Reading substitutions in a minibinder for XerD

The starting design is a 70-residue minibinder whose two helices lie against a mostly helical surface of the tyrosine recombinase XerD from Mucilaginibacter gotjawali.

Target sequence: MLPEDKNKYGYLEALRNIVVIELLFSTGARVSEIANLRRSALDLQSGTVTIHGKGGKQRMIQLCNPDALFTLDTYCTLFAGRIAANGGYLLVNRLGNKLSDQSIRILVGNLAEMAKIGKKVTPHVLRHTFATLLLENDVDIKYIQSLLGHSSIMTTQIYTQVNLEKQKKILAEKHPRMRFAMAMQ

Starting binder sequence: MDLFKKIFKAALRSGIEALDVIEDLARRKRKNSGKEKKETKEFDKELDERIKEAKKALKRRLKALEDDDD

Folding the sequences together gives this model.
């Protein structure tokens, strides 16, 4: 069936879902932080996103992959009217309403099911994966805490697990996450 | 890492498939719209171009993830 121009935005929601996954995996941000992102927090020219955390605290994260940035730009262009109509939230549904925390959790779960992952994937699992990857690439633990919005319990658990495997590499000074993220994206 | 790659590949494949459907719907609409072509033609052309480029970008990212499995 071919609904007119209204329904092409429904198919383009798959593009929005890629943007959601990109942001979750690249930033380690909480679902609520992603849901509350405004278009203005994303600077496509510099490739940065500003995450607003609890207590008005902010953190700025670099998105390095050019194809990811083009995908984000495409999403922003195609959804521009709906983003503008609802207070400038970056992530919107096809009706133009802000994408809820629950909708993000559902879409992540659906993607995990499509990927045949045999366990429930939660936002905590995604944040853990982000932090673990950074530690495996020798990013300083204090910097990881800053990126995650100072989640000390999770950071301590991951540090213990990763540090035993990577003590010999603890002095890496560059941000290998940026190069690693470019290669992965 | 394996979890991250699997989810991202699923998202990319889903997006590519959705963009394929949209391209097919747009092609059918142009073929059937001999009566209603006018000012929307330029908007549809720009949308088609952007969708094509978006699909290329997604395919490059998917290929990069699949090559990294080796």
């Amino acid at each position: 069936m071919l609904p007119e121009d209204k329904n092409k935005y429904g198919y383009l929601e798959a593009l929005r879902n890629i943007v959601v996954i990109e942001l979750l995996f690249s930033t380690g941000a909480r679902v609520s932080e992603i849901a509350n992102l405004r278009r203005s927090a994303l600077d496509l020219q510099s490739g940065t996103v500003t995450i607003h955390g609890k207590g008005g605290k902010q953190r700025m994260i670099q998105l390095c992959n050019p194809d990811a940035l083009f995908t984000l730009d495409t999403y922003c262009t195609l959804f521009a009217g709906r983003i503008a109509a609802n207070g400038g939230y970056l992530l919107v549904n096809r009706l133009g309403n802000k994408l809820s925390d629950q909708s993000i959790r559902i879409l992540v779960g659906n993607l995990a099911e499509m990927a045949k992952i045999g366990k429930k994937v939660t936002p905590h699992v995604l944040r853990h994966t982000f932090a673990t990857l950074l530690l495996e690439n020798d990013v300083d633990i204090k910097y990881i805490q800053s990126l995650l919005g100072h989640s000390s319990i999770m950071t301590t658990q991951i540090y213990t697990q990763v540090n035993l495997e990577k003590q010999k590499k603890i002095l890496a000074e560059k941000h290998p996450r940026m190069r690693f993220a470019m290669a992965m994206q | 890492m394996d979890l991250f790659k699997k989810i991202f590949k699923a998202a990319l494949r889903s997006g590519i498939e959705a963009l394929d459907v949209i391209e097919d719907l747009a092609r059918r609409k142009r073929k059937n719209s001999g009566k209603e072509k006018k000012e929307t033609k330029e908007f549809d052309k720009e949308l088609d171009e952007r969708i094509k480029e978006a699909k290329k970008a997604l395919k490059r990212r998917l290929k990069a993830l699949e090559d990294d499995d080796d």

Helix 1 of the binder sets F4, I7, F8 and A11 against a largely nonpolar stretch that includes the target's I18, I21 and F25, and continues past the target's Y11. Helix 2 places L58 against the target's I18 and T71, while its R50, R60 and R61 form salt bridges with the target's D73, D67 and E22, respectively.

All structures here, and all verdicts on whether binding rises, falls or holds, come from computation rather than measurement. Each mutant is compared with the parent, the best design so far, and every substitution is in the binder.

1. Q: What does R50K, an exchange of positive side chains in helix 2, do? A: It is predicted to be harmless, and the parent stays. Lysine keeps arginine's salt bridge to the target's D73 and still lies against the target's T74 and T77. A positive charge on a long, flexible chain appears to be enough here.

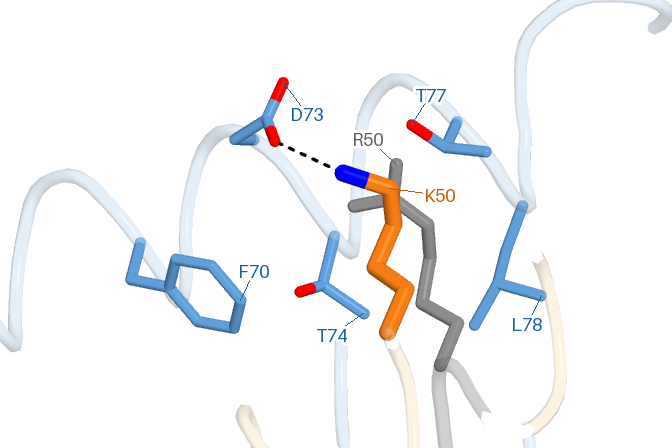
R50K is shown near the target's D73, T74 and T77, with the old side chain gray, the new one orange and target residues blue. Only one of the repeated predictions is pictured each time, with dashes for its possible hydrogen bonds; the text follows the consensus of the predictions, so the two can differ.

2. Q: How does A10L, a larger side chain in helix 1, compare? A: It ranks about level with the parent and is not kept. Leucine meets the same target residues as alanine, M114 and A115, while the binder's neighboring A11 loses touch with the target's L111. The extra bulk seems to fit without finding a new partner.

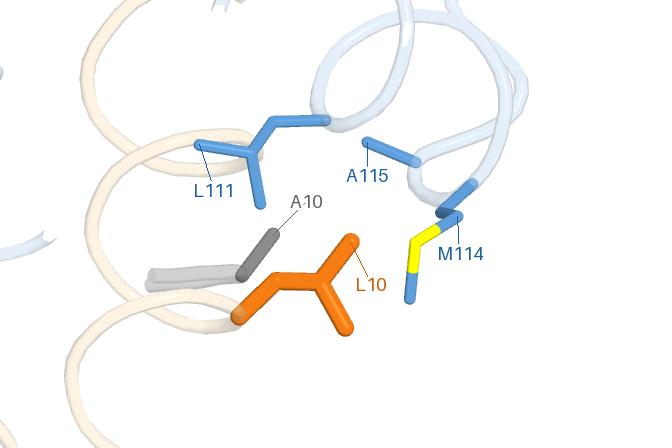
A10L is shown with the target's L111, M114 and A115.

3. Q: What follows from L65F, late in helix 2? A: The calculation is indifferent, so L65 remains. Neither leucine nor phenylalanine makes a lasting contact with the target, which probably leaves the ring little to contribute. Elsewhere the binder's K29 comes near the target's K8, a pairing of like charges that carries no evident cost.

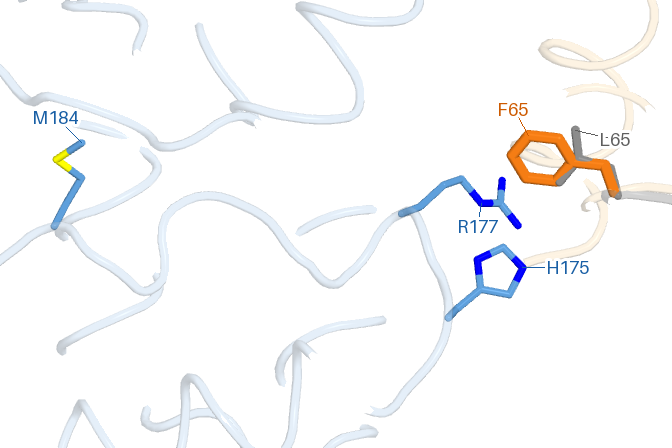
L65F is shown with the target's H175, R177 and M184.

4. Q: How does F4Y, which adds a hydroxyl to a ring in helix 1, fare? A: The mutant is about as likely to bind as the parent, by the model, and is set aside. Tyrosine holds on to the target's F25 and trades the target's T129 for L126. The retained aromatic ring presumably does much the same job.

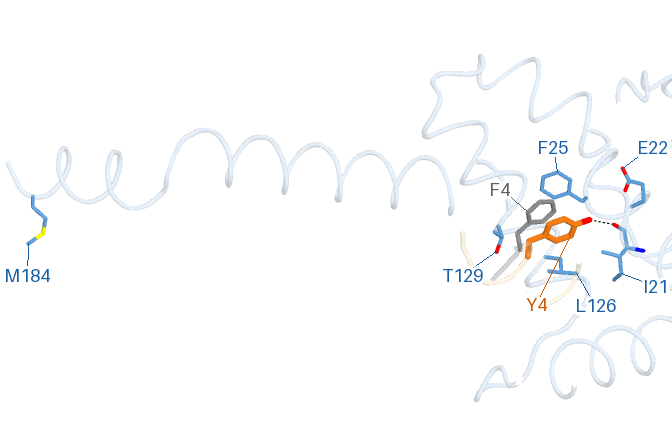
F4Y is shown among target residues including F25, L126 and T129.

5. Q: And F4M, a flexible chain at the same position? A: This too is predicted to be neutral, leaving F4 in place. Methionine keeps the target's F25 and T129 and also reaches its F130, although the binder's I7 and L12 slip away from the target's I21 and I18, respectively. A sizeable nonpolar chain can apparently stand in for the ring.

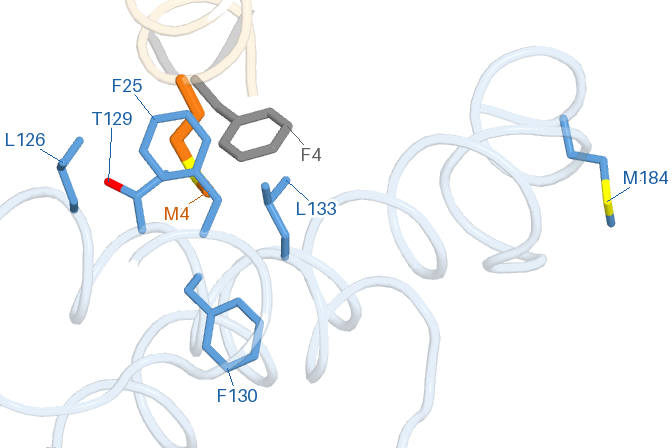
F4M is shown among target residues including F25, T129 and F130.

6. Q: What does M1I do in the loop at the binder's N-terminus? A: The ranking hardly moves, and the parent is retained. Isoleucine rests on the target's L133 just as methionine does. This contact at the end of the chain seems to accept a branched nonpolar side chain as readily as a straight one.

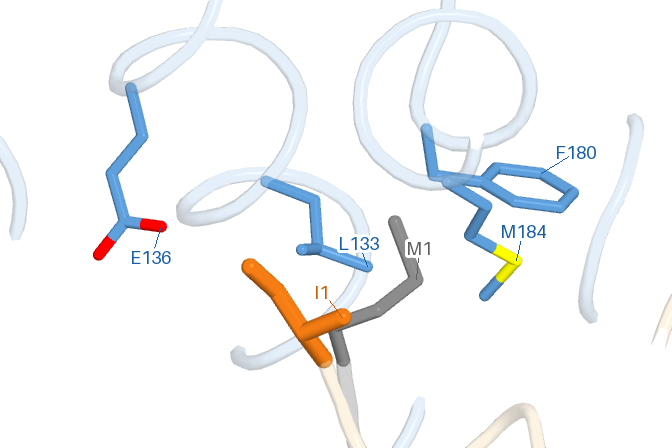
M1I is shown with the target's L133, E136, F180 and M184.

7. Q: What is the effect of V21L, farther along helix 1? A: The calculation neither favors nor disfavors it, so V21 stays. Both side chains lie against the target's Y11, whose ring offers a broad surface for aliphatic groups. Leucine's extra carbon reaches nothing new, and the binder's L12 loses contact with the target's I18.

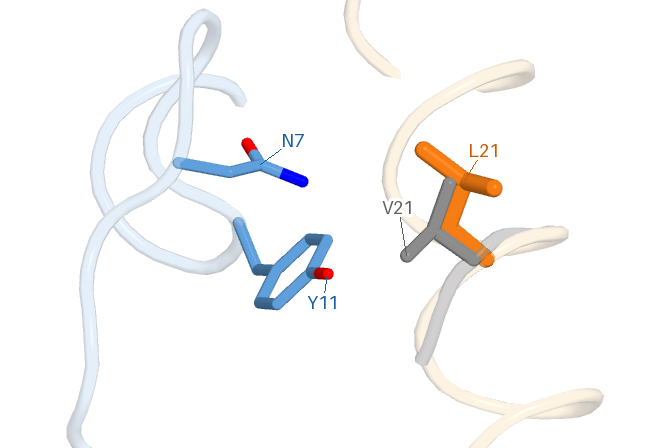
V21L is shown beside the target's N7 and Y11.

8. Q: How does L58I, which moves a branch point in helix 2, turn out? A: It ranks much the same as the parent and is not adopted. Leucine touches the target's I18 and T71, whereas isoleucine keeps only I18. Elsewhere the binder's L3 picks up the target's K119. Reshaping this side chain at constant size seems to matter little.

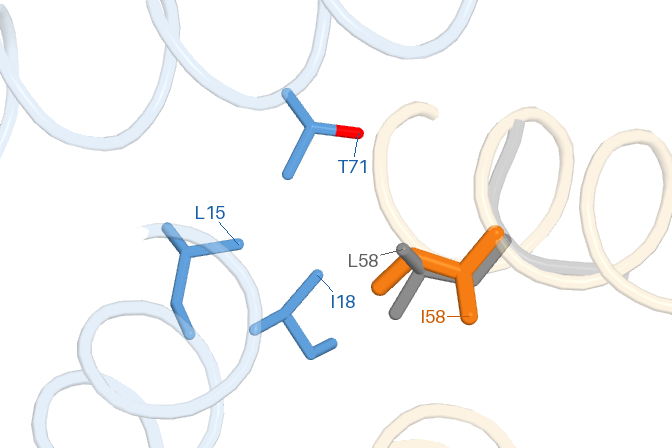
L58I is shown with the target's L15, I18 and T71.

9. Q: What comes of A54S, which adds a small polar group to helix 2? A: It is predicted to be harmless but no help, and the parent stands. Serine keeps alanine's contact with the target's T74 and adds one with the target's F70. Its hydroxyl gains no hydrogen bond to the target, which may be why nothing improves.

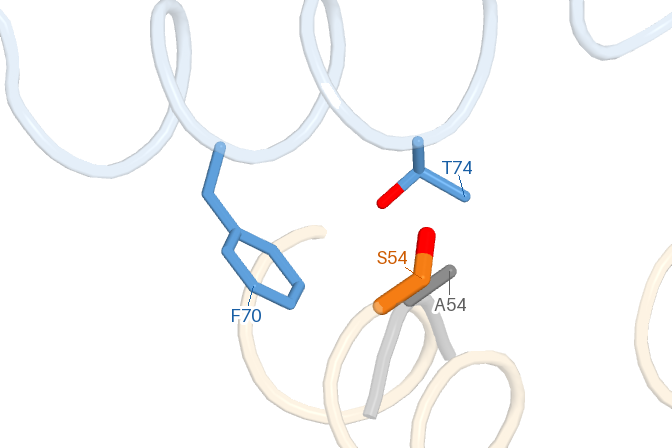
A54S is shown beside the target's F70 and T74.

10. Q: How does F43W, a larger aromatic side chain in helix 2, compare? A: By the model, the mutant is no more or less likely to bind, and it is dropped. Neither ring system stays in contact with the target. Enlarging a side chain that remains outside the interface would be expected to add little.

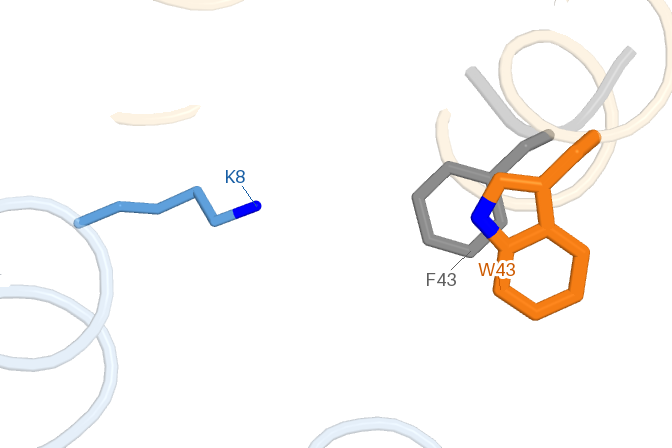
F43W is shown with the target's K8.

11. Q: What does L58F, which brings a ring into helix 2, do? A: The calculation favors it strongly, and it becomes the parent. Phenylalanine keeps leucine's contacts with the target's I18 and T71 and extends to the target's L15. The ring plausibly fills a mostly nonpolar space that the smaller leucine and isoleucine leave partly empty. Other contacts shift too: the binder's L3 and F4 gain the target's L126 and L133, while the binder's L12, E53 and A54 let go of the target's I18, F70 and T74, respectively. Some of the benefit may therefore come from a resettling of both helices.

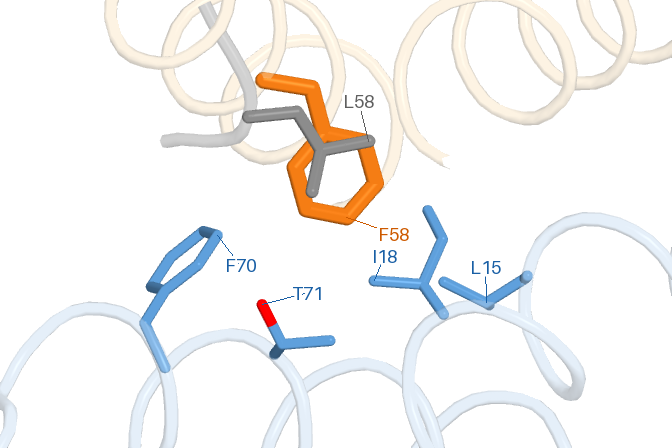
L58F is shown among the target's L15, I18, F70 and T71.

12. Q: With F58 in place, what is the effect of I22V in helix 1? A: It is predicted to be helpful, and the new parent carries L58F/I22V. Isoleucine lies against the target's Y11 and L12; valine, shorter by one carbon, keeps that L12 and touches the target's K8 in place of Y11. In helix 2, the binder's I51 now meets the target's L78. The smaller side chain may let the binder settle more comfortably, though the contacts do not establish this.

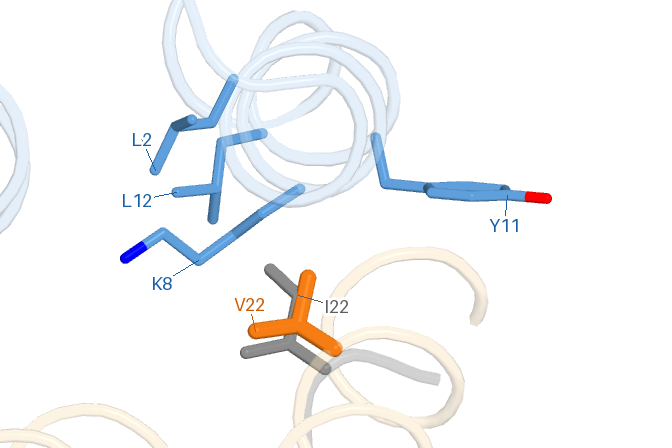
I22V is shown with the target's L2, K8, Y11 and L12.

13. Q: How does F8I, which removes a ring from helix 1, fare? A: It ranks roughly even with the parent, which is kept. Phenylalanine in this parent touches the target's I21, E22 and F25, and isoleucine gives up F25. The binder's F4 also loses the target's F130 and L133, and its R61 loses a hydrogen bond to the target's T71, while its F58 gains the target's F70. Covering the target's I21 and E22 may be the main job of this position.

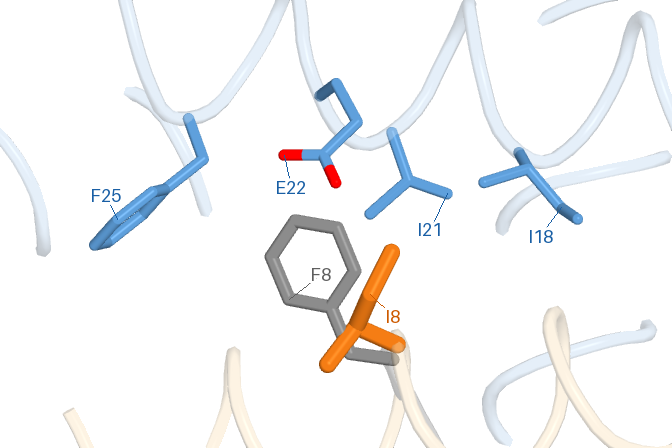
F8I is shown with the target's I18, I21, E22 and F25.

14. Q: What happens with D44Y, an aromatic in place of an acid in helix 2? A: The mutant is far less likely to bind, by the model, and is discarded. Neither residue holds a contact with the target, so direct interactions do not explain the drop. However, the binder's V22 loses the target's K8 and its I51 loses the target's L78, the contacts that arrived with I22V. The substitution may disturb how the binder's helices sit.

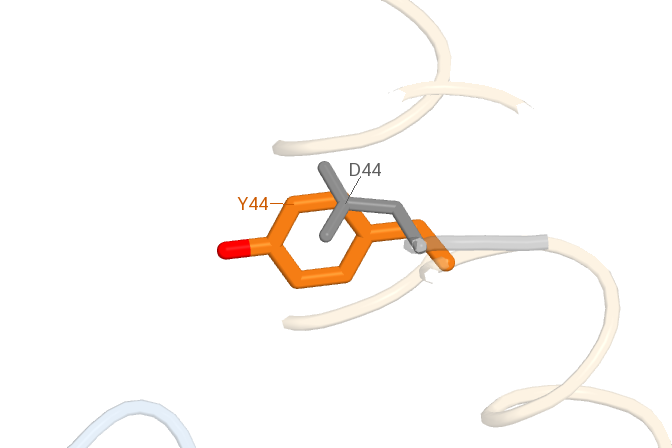
D44Y is shown with no target residue close enough to be drawn.

15. Q: What does F4N, a small amide in helix 1, do? A: It ranks much worse, so the parent keeps F4. Phenylalanine here touches the target's F25, L126, T129, F130 and L133, but asparagine retains only F25 and T129. The binder's L3 also loses the target's L126, although its L47 gains the target's L78. Since tyrosine and methionine are tolerated in the starting design, the likely problem is a short, polar side chain in a site that needs nonpolar bulk.

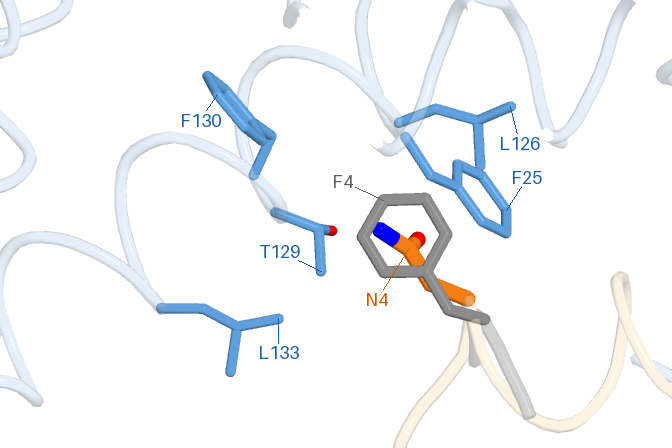
F4N is shown among the target's F25, L126, T129, F130 and L133.

16. Q: How does F8M, a flexible chain in helix 1, compare? A: It is predicted to make no real difference, and the parent is unchanged. Like isoleucine, methionine keeps the target's I21 and E22 but not its F25, and the binder's R61 again loses its hydrogen bond to the target's T71. Neither that bond nor a ring at this position appears essential.

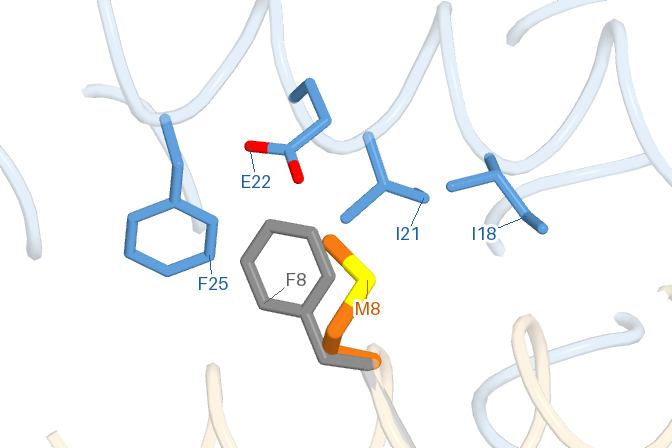
F8M is shown with the target's I18, I21, E22 and F25.

The best design overall is L58F/I22V, which ranks far better than the start and has a confidently predicted interface.

Final binder sequence: MDLFKKIFKAALRSGIEALDVVEDLARRKRKNSGKEKKETKEFDKELDERIKEAKKAFKRRLKALEDDDD

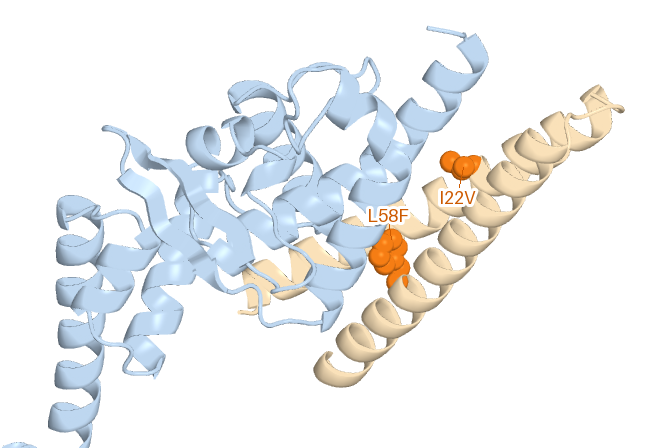
The final complex is shown with the target pale blue, the binder pale orange and the side chains that differ from the start as orange spheres.

For this target, the predictions favor nonpolar side chains sized to their sites. Binder position 58 does best with phenylalanine against the target's L15, I18 and T71, and position 22 prefers valine to isoleucine beside the target's K8 and L12, at least with F58 present. Position 4 wants a large, mostly nonpolar side chain against the target's F25 and its neighbors. Position 8, over the target's I21 and E22, accepts phenylalanine, isoleucine or methionine.

The binder's L3, I7 and A11 extend this nonpolar face, and its R61 pairs with the target's E22 and D67, though none of these is tested by substitution. Either arginine or lysine at binder position 50 suits the target's D73. Added bulk at binder positions 10, 21, 43 and 65 earns no predicted gain. The substitutions to avoid are a small polar residue such as asparagine at position 4, and tyrosine in place of D44, which the calculation strongly disfavors even though it lies away from the target.